# Reshaping a nanobody against Halobacillus SirA

A leucine on one of the strands of SirA lay at the centre of this site, where side chains from both CDR1 and CDR3 of the starting nanobody converged. SirA is the sporulation inhibitor of replication protein, here from Halobacillus. Every structure and outcome below is a computed prediction, with no measured affinity behind it.

Target sequence: MQFAVYAVKRDVTEKYYYKVDLLKRFFEECHNFSSSPIYMNQLDYITTHFSFYDWLKKIHGNHTDLKERLFDCEINYDILDGKNCCCLFQCDSLWQAERVLFQPLRMCDQTFFIIEESGEHYGWISPLISQRLLS

Starting nanobody: QVQLQESGGGLVQAGGSLRLSCKASGISLSFADTTWYRQAPGKERELVALITSRGDTTTVDSVKGRFTISRDNVQNTVYLEMNNLKPEDTAVYYCNAELKLLKLEYWGQGTQVTVSS

The two are predicted to dock like this:
Amino acid sequence: MQFAVYAVKRDVTEKYYYKVDLLKRFFEECHNFSSSPIYMNQLDYITTHFSFYDWLKKIHGNHTDLKERLFDCEINYDILDGKNCCCLFQCDSLWQAERVLFQPLRMCDQTFFIIEESGEHYGWISPLISQRLLS
Amino acid sequence: QVQLQESGGGLVQAGGSLRLSCKASGISLSFADTTWYRQAPGKERELVALITSRGDTTTVDSVKGRFTISRDNVQNTVYLEMNNLKPEDTAVYYCNAELKLLKLEYWGQGTQVTVSS
């Protein structure tokens, strides 16, 4: 299974939280028309910078068994030149994606949107921290 | 920036062997479907061999049993091993990598293979 993972701006997350299908279609259209500056500018408007490289270094230090979890997994975080807003992740199952990708992403103070290559799995990965209790 | 760099082309006599390399930077080829194409002068570009992101391989009938596609994930390189070369194999060989999920496609500049009789 292969996933695209996008770091999404907080105001976009708040405005479009329940419009999951619209956001999925928006990301798909951005890639369909990637040669157009208009669509790539729209991607910049929705997404934010997130260092997946630094994040991976942190979770390696926080999860002693991470090597075993990543054995059959791969991540590519340098796929859009000059943009650090997304990564690709590859694994064998949803269960593996949950352990290796989704659970560690929920430890960030950052909301992500994911799209699986078949189009059957997509949605938000939201922080586990109780920030919603303070808003 | 994503770049594909082909190498290993050259002049070889019929019956000889060559190994083409396509080295990628800026992406991991384990995420891509990677295809070798070739184009002879005055002809359309044709697919020769494909390796999917999962590692499944396909070769066209005209080169089946003579050409082998493979990937080295450590070197981030896709190879085309060409054996028992024939004059009709003379062409410019191009590497293509496709990230299907992002609908991104990359081409190398090509490497010349010339097979003399």

Residues are numbered sequentially along each chain, without an antibody numbering scheme. The central leucine was target Leu88, contacted by binder Phe31, Leu99, Leu101 and Leu102. Around it, binder Ser28 and Ser30 hydrogen-bonded to target Glu74, and binder Lys103 to target Asn32.

Each round changed the nanobody and was compared with the parent sequence, meaning the best design up to that point.

## Round 1: Leu99Met and Leu104His

With Leu99Met and Leu104His in CDR3, the modelled interaction got weaker. Leu99 had rested against target Leu88, while Leu104 grazed target Ile79 and Leu80. The variant could not be placed reliably, so its contacts offered no explanation, and it was dropped.

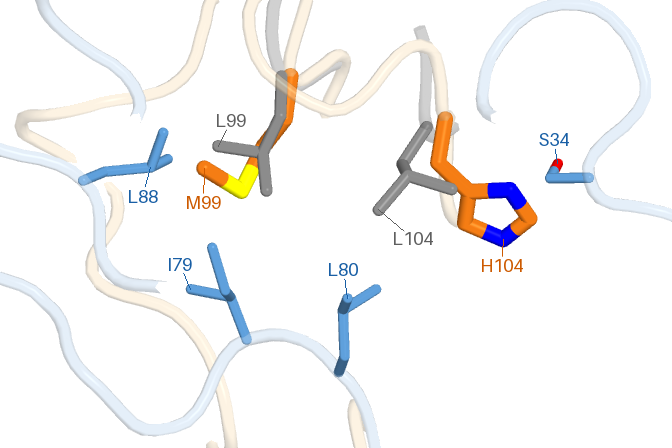
Leu99Met and Leu104His laid onto the parent's pose near target Ile79, Leu80 and Leu88, with old side chains gray, new ones orange and target residues blue. Only one of the repeated predictions is pictured each time, with dashes for its possible hydrogen bonds; a bond that most other predictions lack is treated as absent in the text.

## Round 2: Ile27Ser and Leu102Met

Ile27Ser and Leu102Met left the modelled interaction about level. In CDR1, Ser27 turned a slight contact with target Asn76 into a hydrogen bond, but binder Ser28 lost its bond to Glu74. In CDR3, Met102 kept the leucine's contacts with target His31, Ile79 and Leu88 and added Leu80. Gains and losses may have cancelled, and the parent sequence stayed.

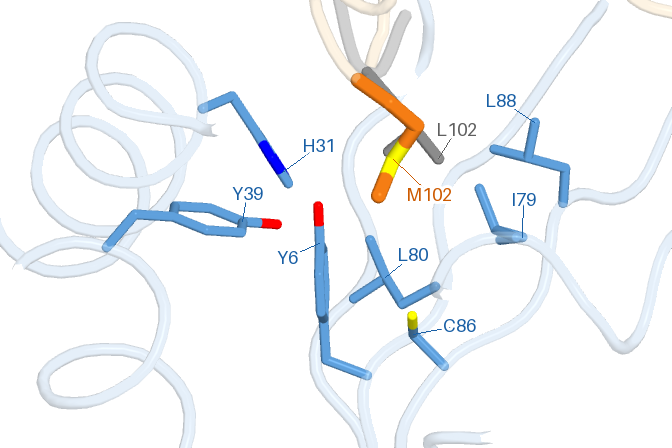
Leu102Met among target His31, Ile79, Leu80 and Leu88.

## Round 3: Phe31Leu

Phe31Leu alone weakened the modelled interaction. The CDR1 phenylalanine had spread across target Gln2, Glu74 to Asn76 and Leu88 to Gln90, with a backbone hydrogen bond to Gln2. The leucine variant had no dependable pose and was set aside. A shorter, branched side chain may have lacked the reach for this broad patch.

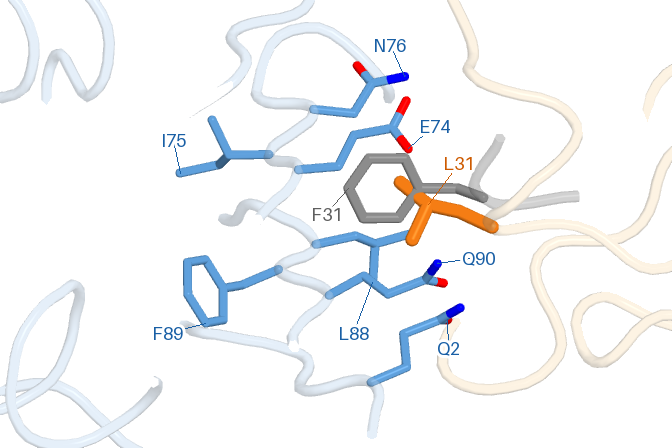
Phe31Leu beside target Gln2, Glu74, Leu88 and Gln90.

## Round 4: Phe31Met and Ser53Trp

Combining Phe31Met with Ser53Trp made the modelled interaction stronger. Met31 retained the backbone bond to target Gln2 and packed against Glu74, Ile75, Leu88, Phe89 and Gln90, perhaps because an unbranched chain can extend where leucine cannot. In CDR2, Ser53 had only brushed target Gln2 and Gln90, whereas the broad tryptophan ring lay against both and reached Met1. Neither change could be credited separately, and both entered the parent sequence.

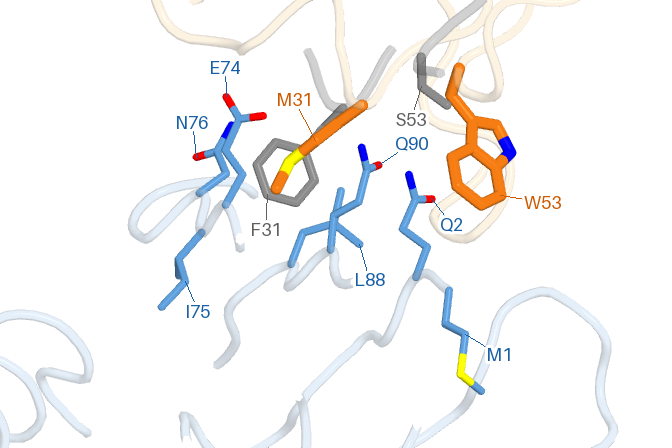
Phe31Met and Ser53Trp with target Met1, Gln2, Glu74, Leu88 and Gln90.

## Round 5: Leu101Trp and Lys103Asn

The modelled interaction became much weaker with Leu101Trp and Lys103Asn, both in CDR3. Leu101 had sat against target Phe3, Ala4, Leu88 and Glu117, and Lys103 had leaned on target His31 while hydrogen-bonding to Asn32. No trustworthy pose emerged. Tryptophan may have been too bulky, or asparagine too short to reach the helix, and the pair was discarded.

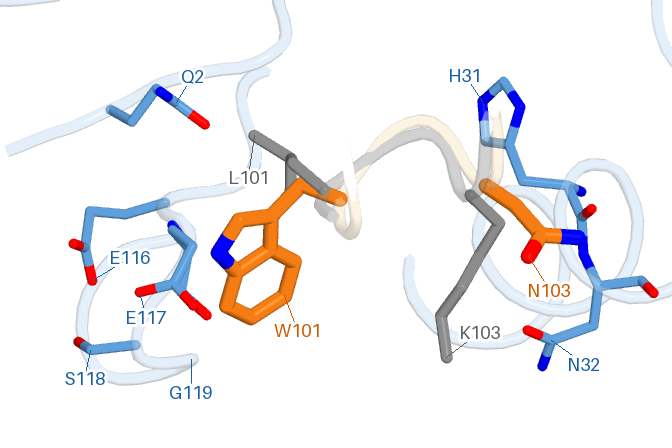
Leu101Trp and Lys103Asn laid onto the parent's pose near target Gln2, His31, Asn32 and Glu117.

## Round 6: Leu102Lys and Tyr106Phe

Leu102Lys with Tyr106Phe sharply weakened the modelled interaction. Leu102 had packed against target His31 and Ile79, with a backbone bond to His31, while Tyr106 in CDR3 only skimmed Ile79. The variant's placement was uncertain. A charge in the largely nonpolar surroundings of position 102 was a plausible cause, though it was not isolated. Neither change was kept.

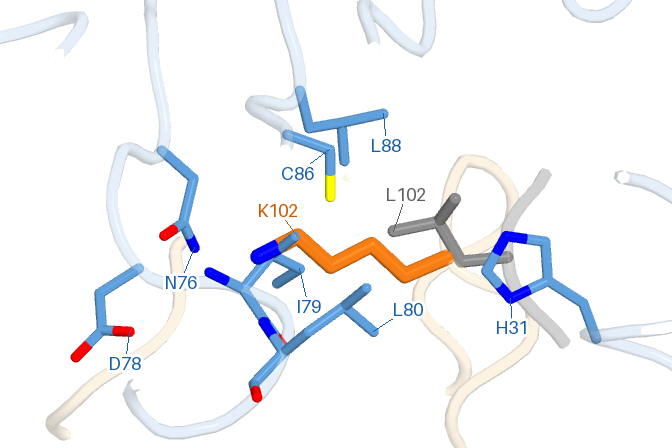
Leu102Lys laid onto the parent's pose among target His31, Ile79, Leu80 and Leu88.

## Round 7: Gly26Ser and Leu104Met

After Gly26Ser and Leu104Met, the modelled interaction was essentially unchanged. Ser26 in CDR1 grazed target Asn76, as glycine had, and also Asp78. Met104 kept the contact with target Leu80 but gave up Ile79. These looked like minor shifts at the rim, and the parent sequence stood.

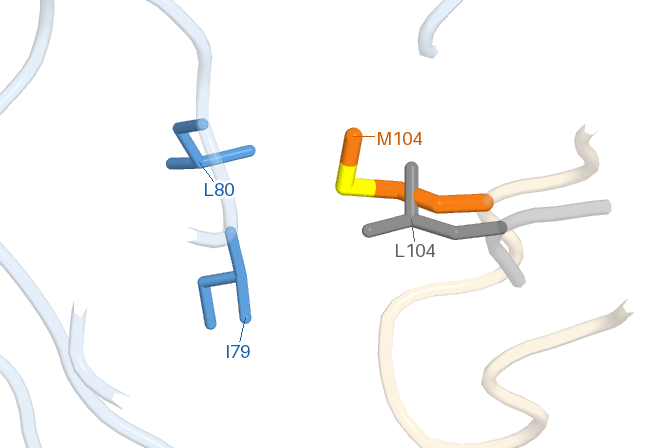
Leu104Met next to target Ile79 and Leu80.

## Round 8: Ala32Leu

Ala32Leu in CDR1 strengthened the modelled interaction. The contacts did not explain why, since neither side chain touched the target consistently. Binder Met31 even lost its packing against target Ile75 and Phe89, and Leu101 its contact with Leu88. The larger residue may have supported the binder's own loops. It joined the parent sequence.

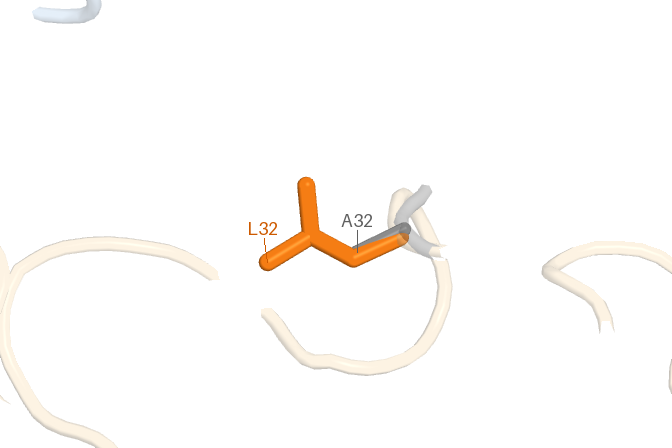
Ala32Leu, with no target residue close enough to be drawn.

## Round 9: Ser28Asp and Tyr106Phe

Ser28Asp and Tyr106Phe produced a far weaker modelled interaction. Ser28 in CDR1 had hydrogen-bonded to target Glu74, so aspartate would have traded a hydroxyl donor for a negative charge beside another carboxylate. That repulsion remained an inference, because the pose was unresolved and Tyr106, lightly touching target Ile79, also changed. Both changes were dropped.

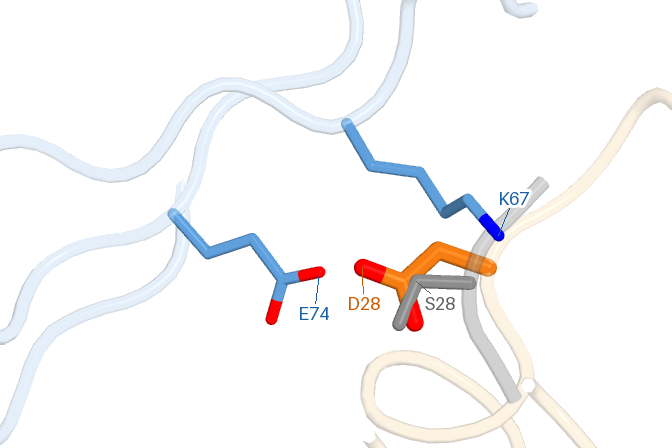
Ser28Asp laid onto the parent's pose near target Lys67 and Glu74.

## Round 10: Ser30Asp and Leu102Val

Under Ser30Asp and Leu102Val, the modelled interaction weakened greatly. Ser30 in CDR1 had bonded to target Glu74 and, through the backbone, to Gln90, while Leu102 lay against target His31 and Ile79. With no reliable pose, the cause stayed open: aspartate may have repelled Glu74, and valine may have left space unfilled. The parent sequence was retained.

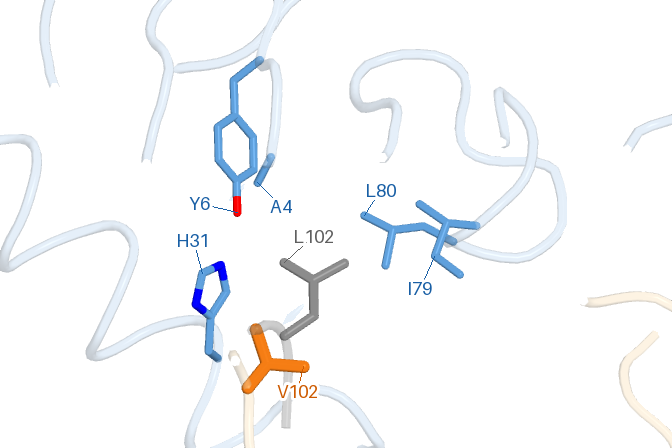
Leu102Val laid onto the parent's pose near target Ala4, Tyr6, His31 and Ile79.

## Round 11: Trp53Ser and Leu101Phe

Pairing Trp53Ser with Leu101Phe left the modelled interaction much weaker. Ser53 lost target Met1 and only just reached Gln2 and Gln90. Phe101 gave up target Phe3 but added Leu88, Ile115 and Glu116. Although CDR1 gained contacts with target Ile75 and Asn76, binder Leu99 and Leu102 left Ile79, and Lys103 left His31. The ring may have displaced CDR3, but its effect could not be separated from losing the tryptophan. The variant was rejected.

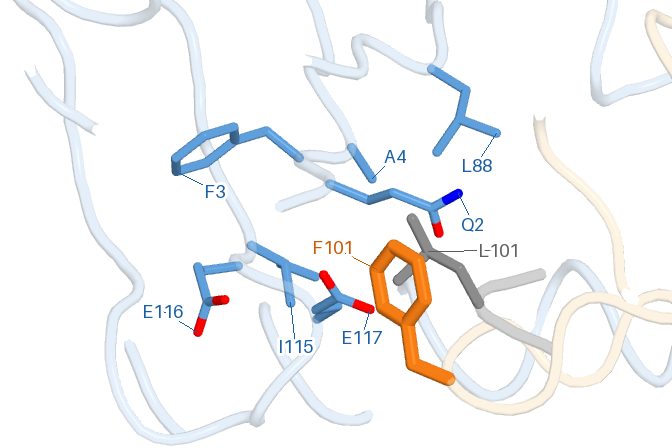
Leu101Phe among target Gln2, Ala4, Leu88, Ile115 and Glu117.

## Round 12: Ile27Thr and Trp53Leu

A far weaker modelled interaction followed Ile27Thr and Trp53Leu. Ile27 had packed against target Ile79, and Trp53 had covered target Met1, Gln2 and Gln90. Both replacements offered less nonpolar surface, which may have mattered, but the variant had no credible pose to show it. Neither was carried forward.

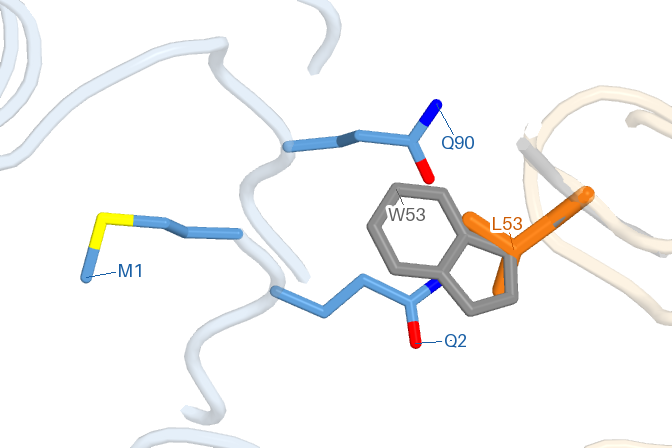
Trp53Leu laid onto the parent's pose beside target Met1, Gln2 and Gln90.

## Round 13: Leu99Ser and Leu104Ile

Leu99Ser and Leu104Ile weakened the modelled interaction. Leu99 had bridged target Ile79 and Leu88, whereas the small, polar serine merely brushed Leu88. Ile104 kept target Ile79 and added Phe33, and binder Met31 gained Ile75, Asn76 and Phe89. However, Leu102 lost target His31, and Lys103 lost its bond to Asn32. The looser hold on that helix may have outweighed the gains, and the parent sequence remained.

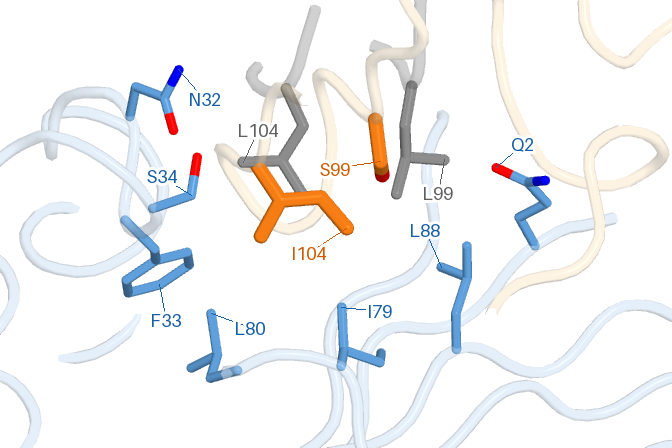
Leu99Ser and Leu104Ile near target Asn32, Phe33, Ile79 and Leu88.

## Round 14: Leu101Ala

On its own, Leu101Ala made the modelled interaction far weaker. Leu101 had fitted against target Gln2, Phe3, Ala4 and Glu117, and the alanine variant, which was not kept, could not be positioned with confidence. A methyl group probably left this space too empty. Larger rings had also fared poorly here, albeit alongside other changes, suggesting a preference for leucine's size.

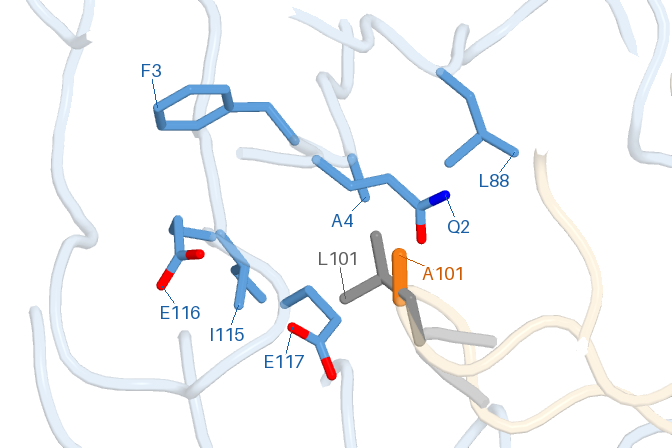
Leu101Ala facing target Gln2, Phe3, Ala4 and Glu117.

## Round 15: Leu102Glu

With Leu102Glu, the modelled interaction was much weaker. The binder adopted a different pose, in which Glu102 packed against and hydrogen-bonded to target Tyr16, in place of the leucine's contacts with His31 and Ile79. The original site probably could not accommodate a buried charge, consistent with the lysine variant. Leucine stayed.

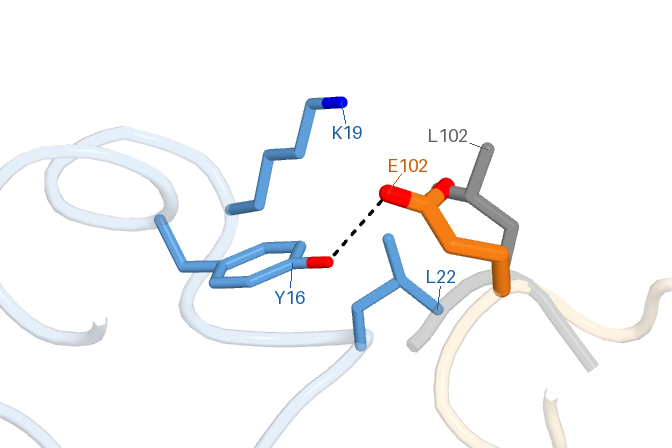
Leu102Glu, with the parent laid onto the variant's pose, near target Tyr16, Lys19 and Leu22.

## Round 16: Leu99Met and Leu104Trp

Leu99Met together with Leu104Trp greatly weakened the modelled interaction. Both leucines had contacted target Ile79, and Leu99 also met Leu88. No dependable pose was available to explain the loss. Every variant replacing Leu99 had fared worse, but each also changed position 104, so the blame could not be assigned. The pair was discarded.

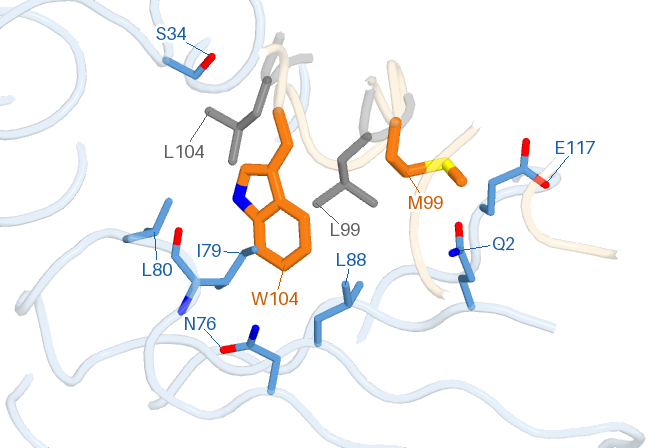
Leu99Met and Leu104Trp laid onto the parent's pose near target Ser34, Ile79, Leu80 and Leu88.

## Round 17: Ile27Leu

The modelled interaction got weaker with Ile27Leu. Leucine preserved the packing against target Ile79 and added Asn76, so the contacts did not account for the decline. Isoleucine remained in the parent sequence.

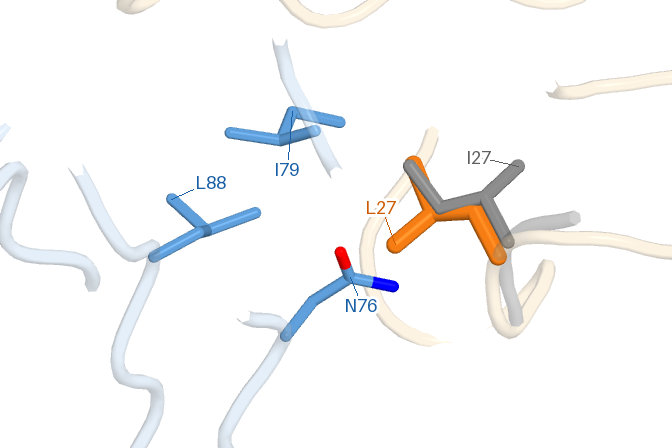
Ile27Leu beside target Asn76, Ile79 and Leu88.

## Round 18: Leu102Phe and Tyr106Trp

Leu102Phe and Tyr106Trp gave a stronger modelled interaction. Phe102 kept target His31 and Ile79 and extended to Ala4, Tyr6, Leu80, Cys86 and Leu88. Trp106 made no lasting target contact, where tyrosine had skimmed Ile79. Fuller occupation of a hydrophobic pocket by the phenyl ring was the likelier explanation, though no variant isolated it. Both changes were kept.

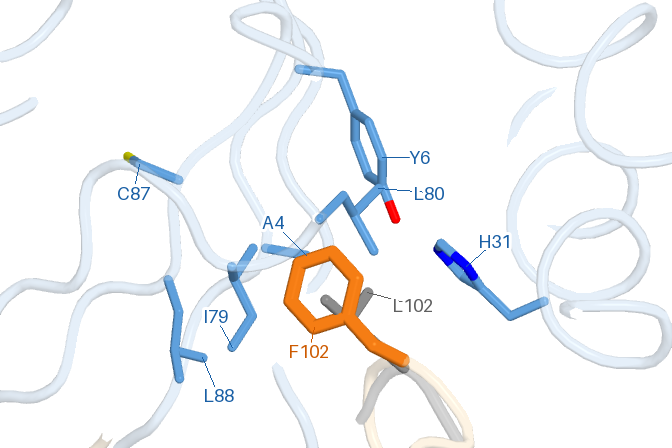
Leu102Phe among target Ala4, Tyr6, His31, Ile79, Leu80 and Leu88.

## The resulting design

The best design overall carried Phe31Met, Ala32Leu, Ser53Trp, Leu102Phe and Tyr106Trp. Its modelled interaction was far stronger than the starting nanobody's, and its interface was predicted with confidence.

Final nanobody: QVQLQESGGGLVQAGGSLRLSCKASGISLSMLDTTWYRQAPGKERELVALITWRGDTTTVDSVKGRFTISRDNVQNTVYLEMNNLKPEDTAVYYCNAELKLFKLEWWGQGTQVTVSS

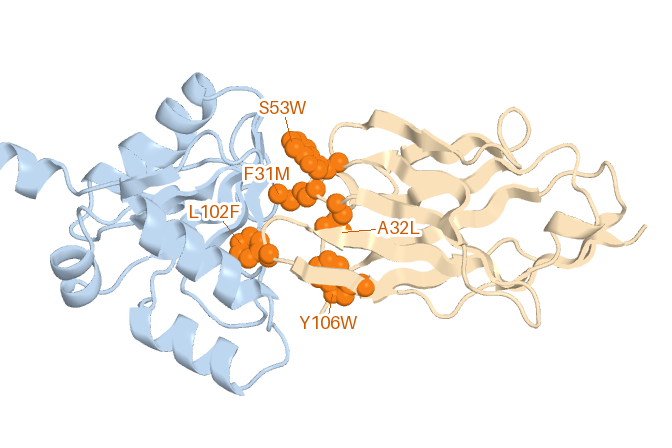
The whole final complex, with the target pale blue, the binder pale orange and side chains that differ from the start as orange spheres.

## What the predictions favored at this site

The predictions favored a hydrophobic CDR3 over the target's strands. Binder position 102 did best with phenylalanine, in the pocket bounded by target Ala4, Tyr6, His31, Ile79, Leu80, Cys86 and Leu88. Leucine was preferred at binder position 101, against target Gln2 to Ala4, and leucines at 99 and 104 covered target Ile79. Binder Lys103 supplied a long polar link to target Asn32.

In CDR1 and CDR2, the favored arrangement combined serine donors at binder positions 28 and 30, facing target Glu74, with Met31 over target Leu88 and Trp53 against target Met1, Gln2 and Gln90. Binder Leu32 helped without a steady target contact, and isoleucine did better than leucine at 27.

The clearest changes to avoid, each tested alone, were glutamate at binder position 102, alanine at 101 and, less severely, leucine at 31. Paired changes also argued against aspartate near target Glu74, lysine or valine at binder position 102, aromatic rings at 101 and smaller side chains at 53.